# Side-chain replacements in a minibinder against a Cytophagales nucleotidyltransferase

The surface that this 91-residue minibinder covers on a Cytophagales nucleotidyltransferase centres on a helix bearing both hydrophobic and charged side chains. A loop leads into that helix, and a strand with an accessible backbone runs alongside it.

Target sequence: MVQNKQEVFQLIQNHQPAIKQLGAERIGLFGSFVREEQKDGSDVDLVVEFTEGKKTYRNFMNLADYLEALLNRKVELVTWESLASFVKRNVQEEIEYVTFID

Starting binder sequence: SFGEEVKNLLENIKDPKELFKEFSKIALDHMEKNKLPEKYIRRMRYLVQLSESDNVDVDVDVEEFKKIMRKLADGKITVLEFLKEFFKLYQ

Modelled complex:
């Protein structure tokens, strides 16, 4: 079970080949974990940006399942398109992206 | 009833993408009202969210989806049984 922002970033970065194979171009962290306000019951809030042509229902569901298993916490996985404009602006101000190493 | 809502969708929506989009919305509402397991509610919420995107690929076997929807509409399976069958399509 991840306890903080650094553990989330490290696990996602260390598993980037599988995450990329599931169609993710970028993963960003927002919410309580990025603000370091997380509690024992906190979800991990993630934005996914899919590679062109990889935005499919299969990839989305499999990625969400993979991330929940990897992080051992409930994950709220969203796309930018799913966010209302007010929420999107707030997320954009706090989001921190995981650095993927090619 | 939920079965009648599903039947109405099958009868009135021919486009598979639109059918899937409208089904996921009524299914999510029903699942939340009936407090189905949170894992399934979260997965359906993901599908509703993604269905609102303009460039998403609906990569479901349309004929299998319709068959399972028909079983649900006819009351032959529960919503939970439907979800298990449906998510198997994405294994």
């Amino acid at each position: 079970m991840v306890q903080n922002k650094q553990e989330v970033f490290q696990l996602i970065q260390n598993h980037q080949p599988a995450i990329k194979q599931l169609g993710a171009e970028r993963i960003g962290l927002f919410g309580s974990f990025v603000r370091e306000e997380q509690k024992d019951g906190s979800d991990v809030d993630l934005v996914v940006e899919f590679t062109e042509g990889k935005k499919t229902y299969r990839n989305f569901m499999n990625l969400a399942d993979y991330l929940e298993a990897l992080l051992n916490r409930k994950v709220e996985l969203v796309t930018w398109e799913s966010l209302a404009s007010f929420v999107k602006r707030n997320v954009q101000e706090e989001i921190e992206y995981v650095t993927f190493i090619d | 009833s939920f079965g009648e809502e599903v039947k109405n969708l099958l009868e009135n929506i021919k486009d598979p993408k639109e059918l899937f989009k409208e089904f996921s919305k009524i299914a999510l509402d029903h699942m939340e009202k009936n407090k189905l397991p949170e894992k399934y509610i979260r997965r359906m919420r993901y599908l509703v969210q993604l269905s609102e995107s303009d460039n998403v690929d609906v990569d479901v076997d349309v004929e299998e989806f319709k068959k399972i929807m028909r079983k649900l509409a006819d009351g032959k399976i529960t919503v939970l049984e439907f979800l298990k069958e449906f998510f198997k399509l994405y294994q």

Target Tyr57, Phe60 and Met61 form the hydrophobic centre, bordered by Lys55, Arg58, Asp65 and Glu68. No binder here has been made or assayed; all structures and outcomes are computed. Each variant is compared with the reference, the best design so far.

## 1. Positions 43 and 90

Isoleucine stands in place of Arg43, which forms a salt bridge with target Asp65, and tryptophan in place of Tyr90, which lies against target Tyr57, Arg58 and Met61. This variant's predicted affinity probably sinks below that of the starting design. No reliable bound structure emerges, so the loss cannot be traced to either replacement.

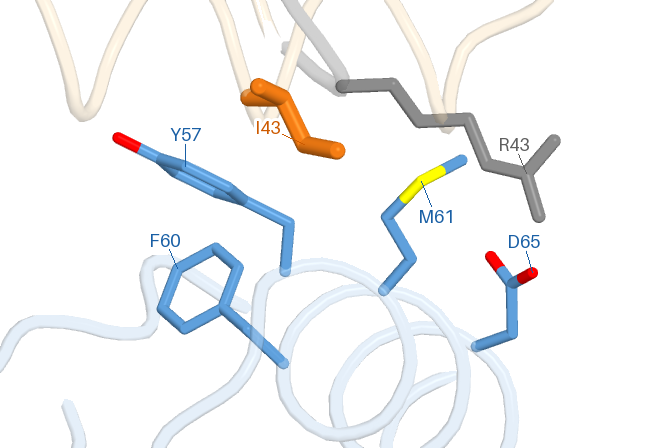
Isoleucine in place of Arg43, with the old side chain gray, the new one orange, and target Tyr57, Phe60, Met61 and Asp65 blue. These views use one predicted model apiece and draw its polar contacts as dashes; a bond that most other predictions lack is treated as absent in the text.

## 2. Position 57

Binder Asp57 touches target Thr56 and pairs its backbone with that of Lys55. Introduced in its place, glutamate gives a predicted affinity that is about conserved. Backbone pairing extends to target Tyr57, but such bonds presumably depend little on side-chain length. Aspartate stays.

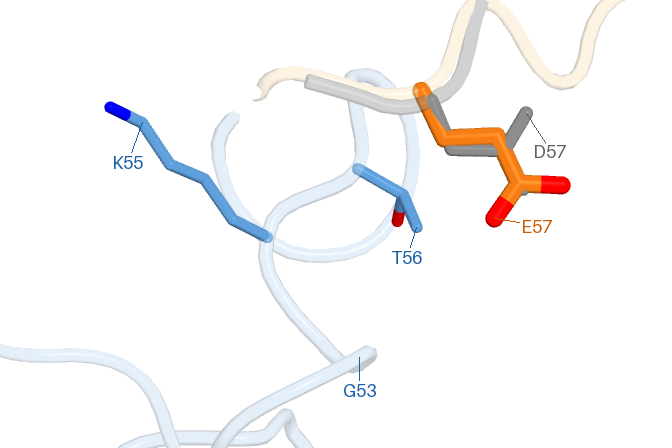
Glutamate in place of Asp57, with target Gly53, Lys55 and Thr56.

## 3. Positions 52 and 54

Lysine in place of Glu52 accompanies glutamate in place of Asp54; neither original residue contacts the target steadily. The modelled interface is plausibly more stable, and both replacements enter the reference. Lys52 only grazes target Ser82 and Glu54 finds no lasting partner, so the contacts leave the gain unexplained.

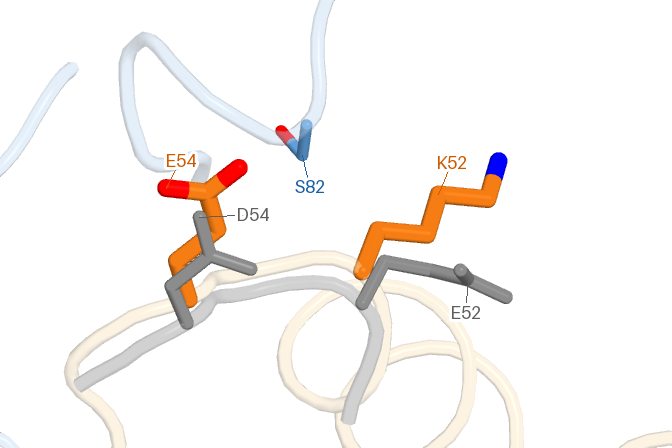
Lysine in place of Glu52 and glutamate in place of Asp54, with target Ser82.

## 4. Position 46

Asparagine stands in place of Tyr46, a third-helix residue that rests against target Phe60 and Ala64 and hydrogen-bonds to the Val75 backbone. It would seem that this leaves predicted affinity far higher, and the variant becomes the reference. Asn46 touches target Met61, while binder Glu54 gains contacts with target Lys55 and Glu81, and binder Val56 with target Thr56. Removing the bulky ring may let the neighbouring binder loop settle closer.

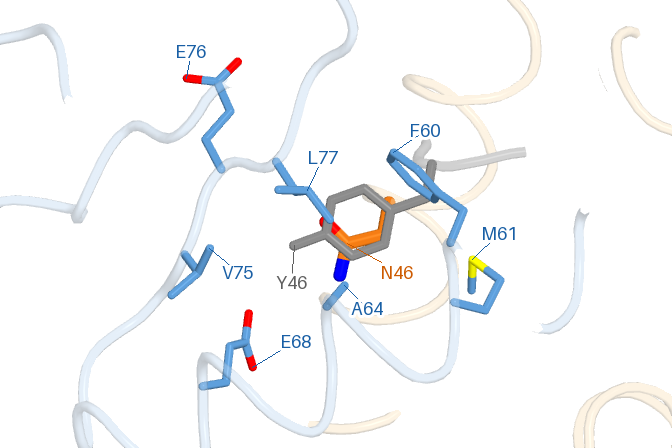
Asparagine in place of Tyr46, with target Phe60, Met61, Ala64 and Val75.

## 5. Positions 46 and 50

Glutamate takes the place of Asn46, which touches target Met61, and phenylalanine that of Leu50, which meets target Tyr57 and Phe60. The variant's computed affinity probably sinks far below that of the reference. Glu46 bonds to the target's Leu77 backbone and the new ring spreads across to Thr79, but binder Ser53 loses its hydrogen bond to target Lys55. Crowding, or a charge beside target Phe60, could be responsible.

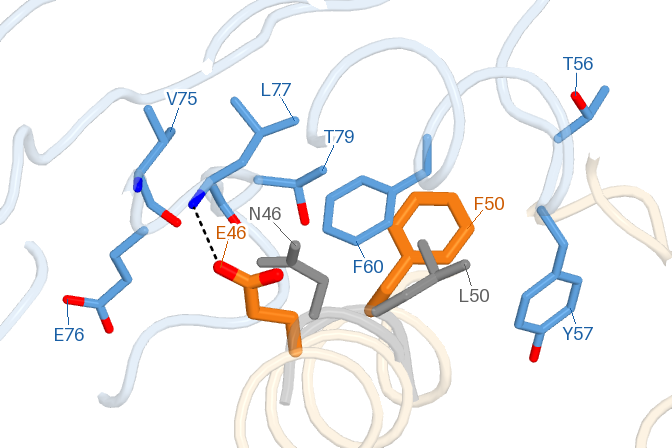
Phenylalanine in place of Leu50 and glutamate in place of Asn46, with target Tyr57, Phe60, Leu77 and Thr79.

## 6. Position 42

Binder Arg42 forms a salt bridge with target Glu68 and leans on Lys74. Introduced in its place, glutamate gives a predicted affinity that is severely compromised. The Lys74 contact survives, but a negative charge now faces Glu68, probably turning attraction into repulsion.

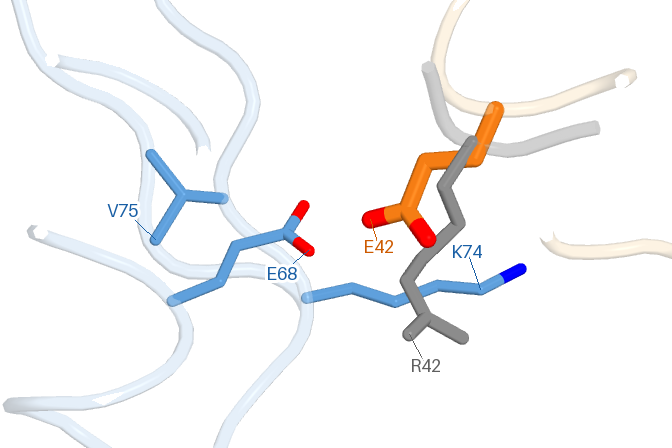
Glutamate in place of Arg42, with target Glu68, Lys74 and Val75.

## 7. Position 89

Aspartate stands in place of Leu89, whose backbone, in the fifth helix, hydrogen-bonds to target Arg58. The modelled interface is plausibly much less stable. Asp89 holds no steady contact, and the binder shifts on the target. Since the lost bond involves the backbone, leucine may serve to keep this helix positioned.

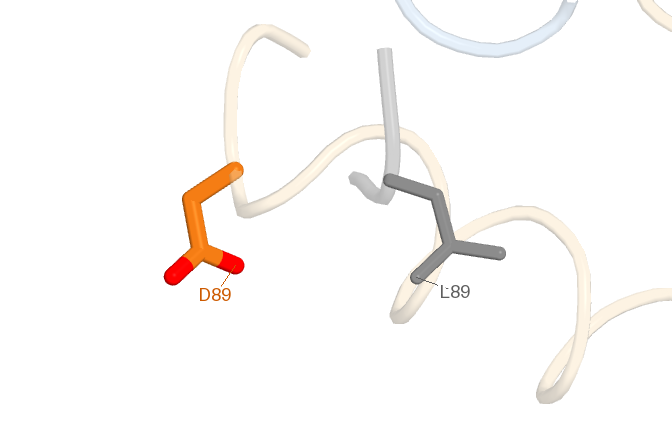
Aspartate in place of Leu89, with the old binder superimposed on the new pose.

## 8. Positions 57 and 59

Asparagine in place of Asp57 accompanies glutamate in place of Asp59. These loop aspartates hydrogen-bond along the target from Lys55 to Arg58, and Asp59 also forms a salt bridge with Arg58. It would seem that the pair leaves predicted affinity far lower. The complex cannot be modelled confidently, so contacts offer no explanation and neither replacement can be singled out.

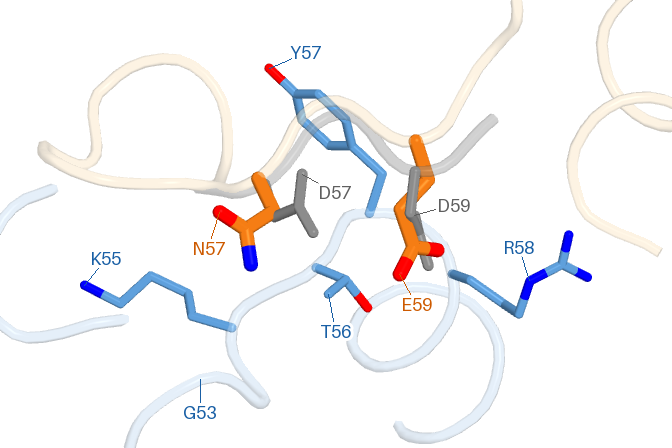
Glutamate in place of Asp59 and asparagine in place of Asp57, with target Lys55, Thr56, Tyr57 and Arg58.

## 9. Position 90

Phenylalanine stands in place of Tyr90, which in the reference touches target Arg58 and Met61 and bonds through its backbone to Arg58 and Asn62. This variant's predicted affinity probably rises above that of the reference, which it now succeeds. Phe90 lies against target Tyr57 and Met61 and keeps the Asn62 bond. Without its hydroxyl, the ring seems better suited to this hydrophobic patch.

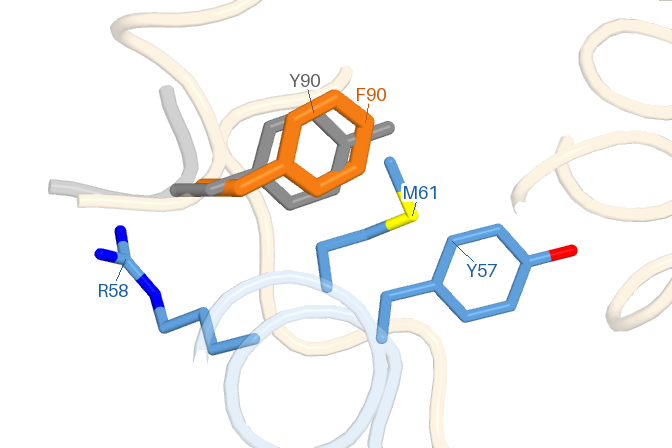
Phenylalanine in place of Tyr90, with target Tyr57, Arg58 and Met61.

## 10. Position 46

Binder Asn46 now lightly brushes the target's central helix and the strand from Val75 to Leu77. Introduced in its place, alanine gives a computed affinity that is badly compromised. Ala46 merely grazes target Phe60, and binder Glu54 loses hold of target Lys55 and Glu81. Smallness alone is apparently insufficient; asparagine's moderate reach and polar amide may both matter.

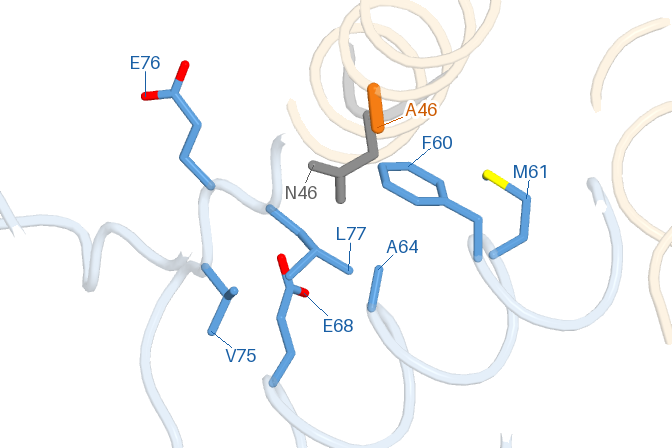
Alanine in place of Asn46, with target Phe60, Met61, Val75 and Leu77.

## 11. Position 57

Glutamate again stands in place of Asp57, which now pairs with the backbone of target Lys55 and Tyr57 and touches Thr56. The modelled interface is plausibly as stable as before. These contacts all persist, consistent with a role played mainly by the backbone, and the reference keeps aspartate.

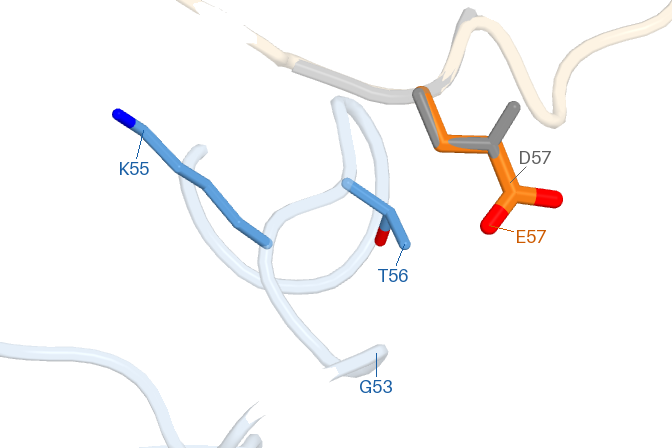
Glutamate in place of Asp57, with target Gly53, Lys55 and Thr56.

## 12. Positions 46 and 47

Leucine takes the place of the lightly engaged Asn46, and methionine that of Leu47, which rests on target Tyr57 and Met61. It would seem that these replacements leave predicted affinity lower. Met47 keeps the same partners and Leu46 presses against target Phe60, Met61 and Ala64, but the binder loop loses packing with target Thr79 and Glu81. Hydrophobic bulk at position 46 may unsettle that loop, although methionine could also contribute.

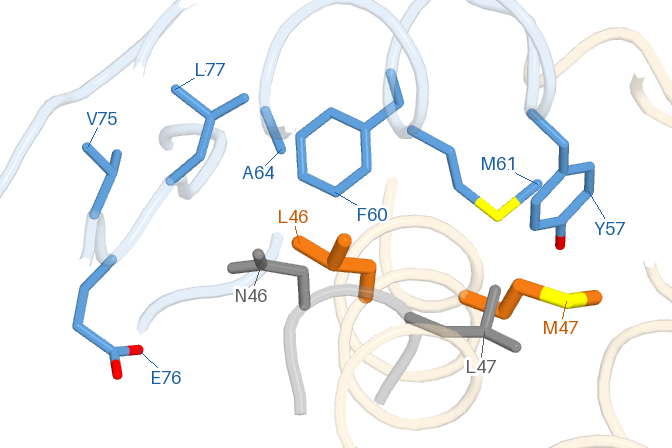
Leucine in place of Asn46 and methionine in place of Leu47, with target Tyr57, Phe60, Met61 and Ala64.

## 13. Position 90

Asparagine stands in place of Phe90, the ring against target Tyr57 and Met61. The variant's predicted affinity probably falls far below that of the reference. Asn90 offers only a backbone hydrogen bond to target Arg58, suggesting that a small polar residue cannot cover the hydrophobic patch.

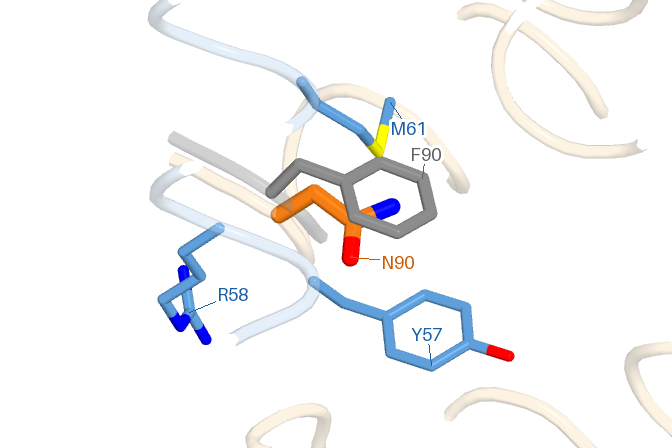
Asparagine in place of Phe90, with target Tyr57, Arg58 and Met61.

## 14. Position 91

The binder's terminal Gln91 bonds through its backbone to target Arg58. Introduced in its place, glutamate gives an expected affinity that is essentially conserved. The backbone bond remains and the added charge forms no salt bridge, so the side chain probably contributes little. Glutamine is retained.

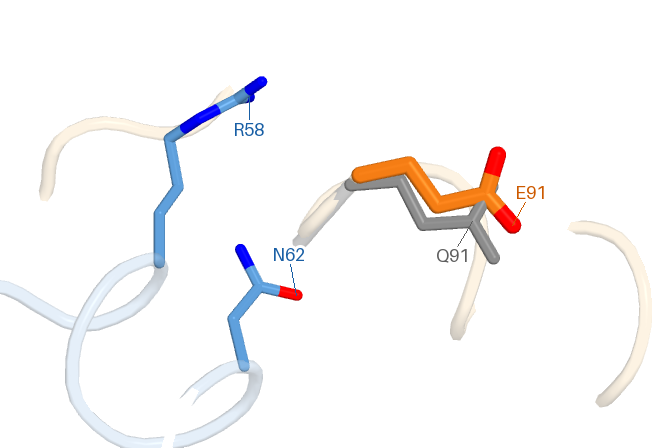
Glutamate in place of Gln91, with target Arg58 and Asn62.

## 15. Position 54

Aspartate returns in place of Glu54, which touches target Glu81 and bonds through its backbone to Lys55. The modelled interface is plausibly as stable as before. Asp54 preserves these contacts, so either acid appears adequate, and the reference keeps glutamate.

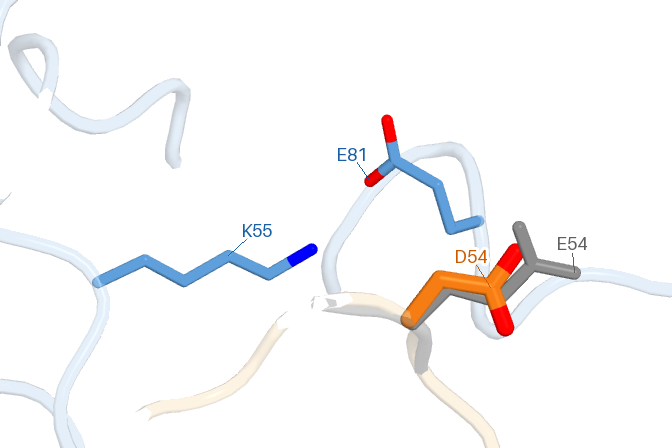
Aspartate in place of Glu54, with target Lys55 and Glu81.

## 16. Positions 20 and 53

Methionine takes the place of Phe20, which reaches target Tyr57 from the second helix, and histidine that of loop residue Ser53, which hydrogen-bonds to target Lys55 and Thr79. It would seem that the combination leaves computed affinity far lower. Met20 still meets Tyr57, while His53 keeps Thr79 and reaches target Glu81 and Ser82 but loses the Lys55 bond. Either a crowded loop or the missing ring at position 20 might explain the decline.

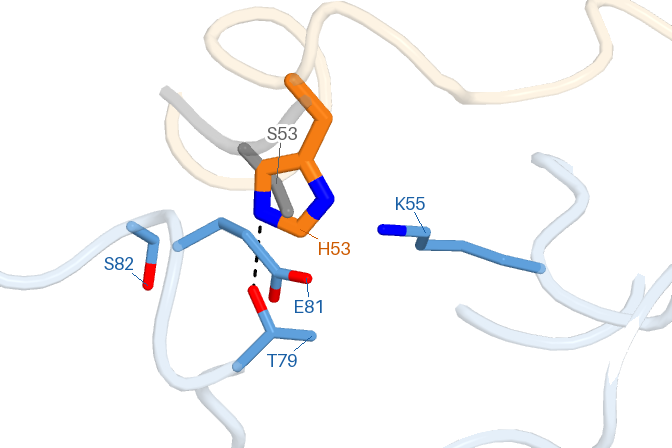
Histidine in place of Ser53, with target Lys55, Thr79, Glu81 and Ser82.

## 17. Position 38

Aspartate stands in place of Glu38, a third-helix residue that skims target Lys74. This variant's predicted affinity probably stays level with that of the reference. Asp38 makes the same faint contact, suggesting a peripheral position, and is not carried forward.

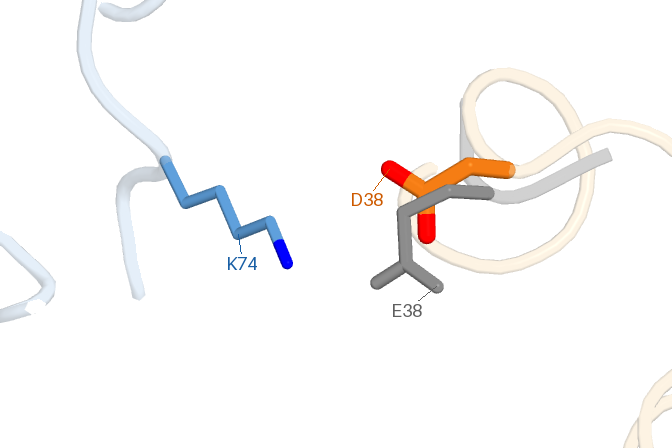
Aspartate in place of Glu38, with target Lys74.

## 18. Position 90

Isoleucine stands in place of Phe90, which spans target Tyr57 and Met61. The modelled interface is plausibly far less stable. Ile90 reaches only Met61, and binder Phe87 loses its own contact with that residue. Hydrophobicity seems insufficient without the reach of a flat ring.

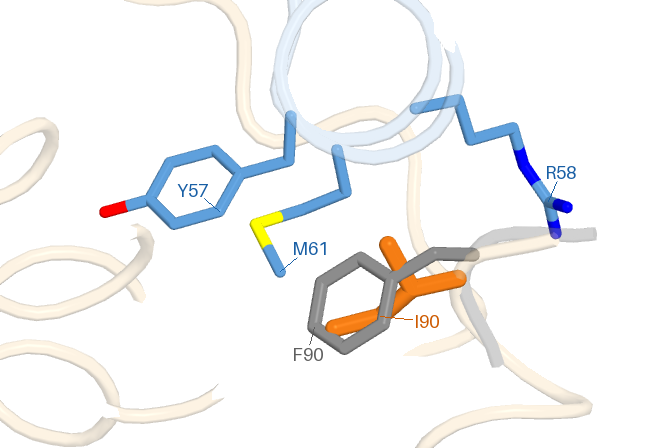
Isoleucine in place of Phe90, with target Tyr57, Arg58 and Met61.

## The final design and the target's preferences

The best design overall is variant 9, which carries Asn46, Lys52, Glu54 and Phe90. Its interface is modelled with confidence, and it is predicted to bind far better than the starting design.

Final binder sequence: SFGEEVKNLLENIKDPKELFKEFSKIALDHMEKNKLPEKYIRRMRNLVQLSKSENVDVDVDVEEFKKIMRKLADGKITVLEFLKEFFKLFQ

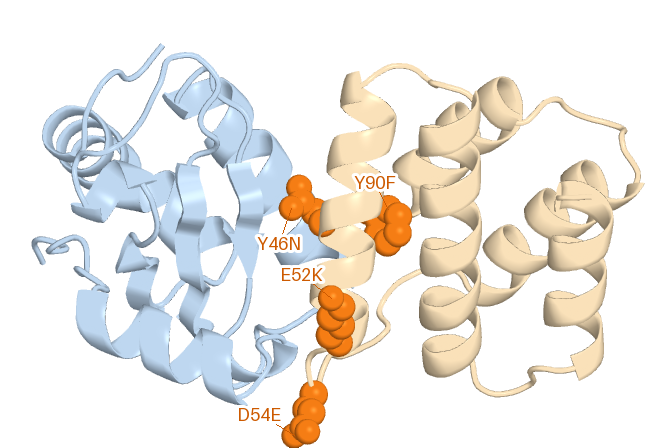
The whole final complex, with the target pale blue, the binder pale orange and the side chains that differ from the start as orange spheres.

The predictions favor hydrophobic cover over target Tyr57, Phe60 and Met61, supplied by binder Phe20, Leu47, Leu50, Phe87 and Phe90. At position 90, phenylalanine outperforms tyrosine and greatly outperforms isoleucine or asparagine. At position 46 they favor the medium-sized, neutral, polar asparagine over both tyrosine and alanine, even though its own contacts are light.

Around this centre, the favored binder sets Arg42 against target Glu68, keeps Leu89 in its last helix, and hydrogen-bonds along target Lys55 to Arg58 through its loop. Binder Arg43, Ser53 and Asp59 appear worth preserving, although, like Phe20, Leu47 and Leu50, they are altered only in paired replacements. Positions 38, 54 and 57 accept either acidic residue, and position 91 accepts glutamate. The changes to avoid, on these predictions, are an acid at position 42 or 89, loss of the ring at position 90, and added bulk that gains local contact while loosening the loop's hold on the target.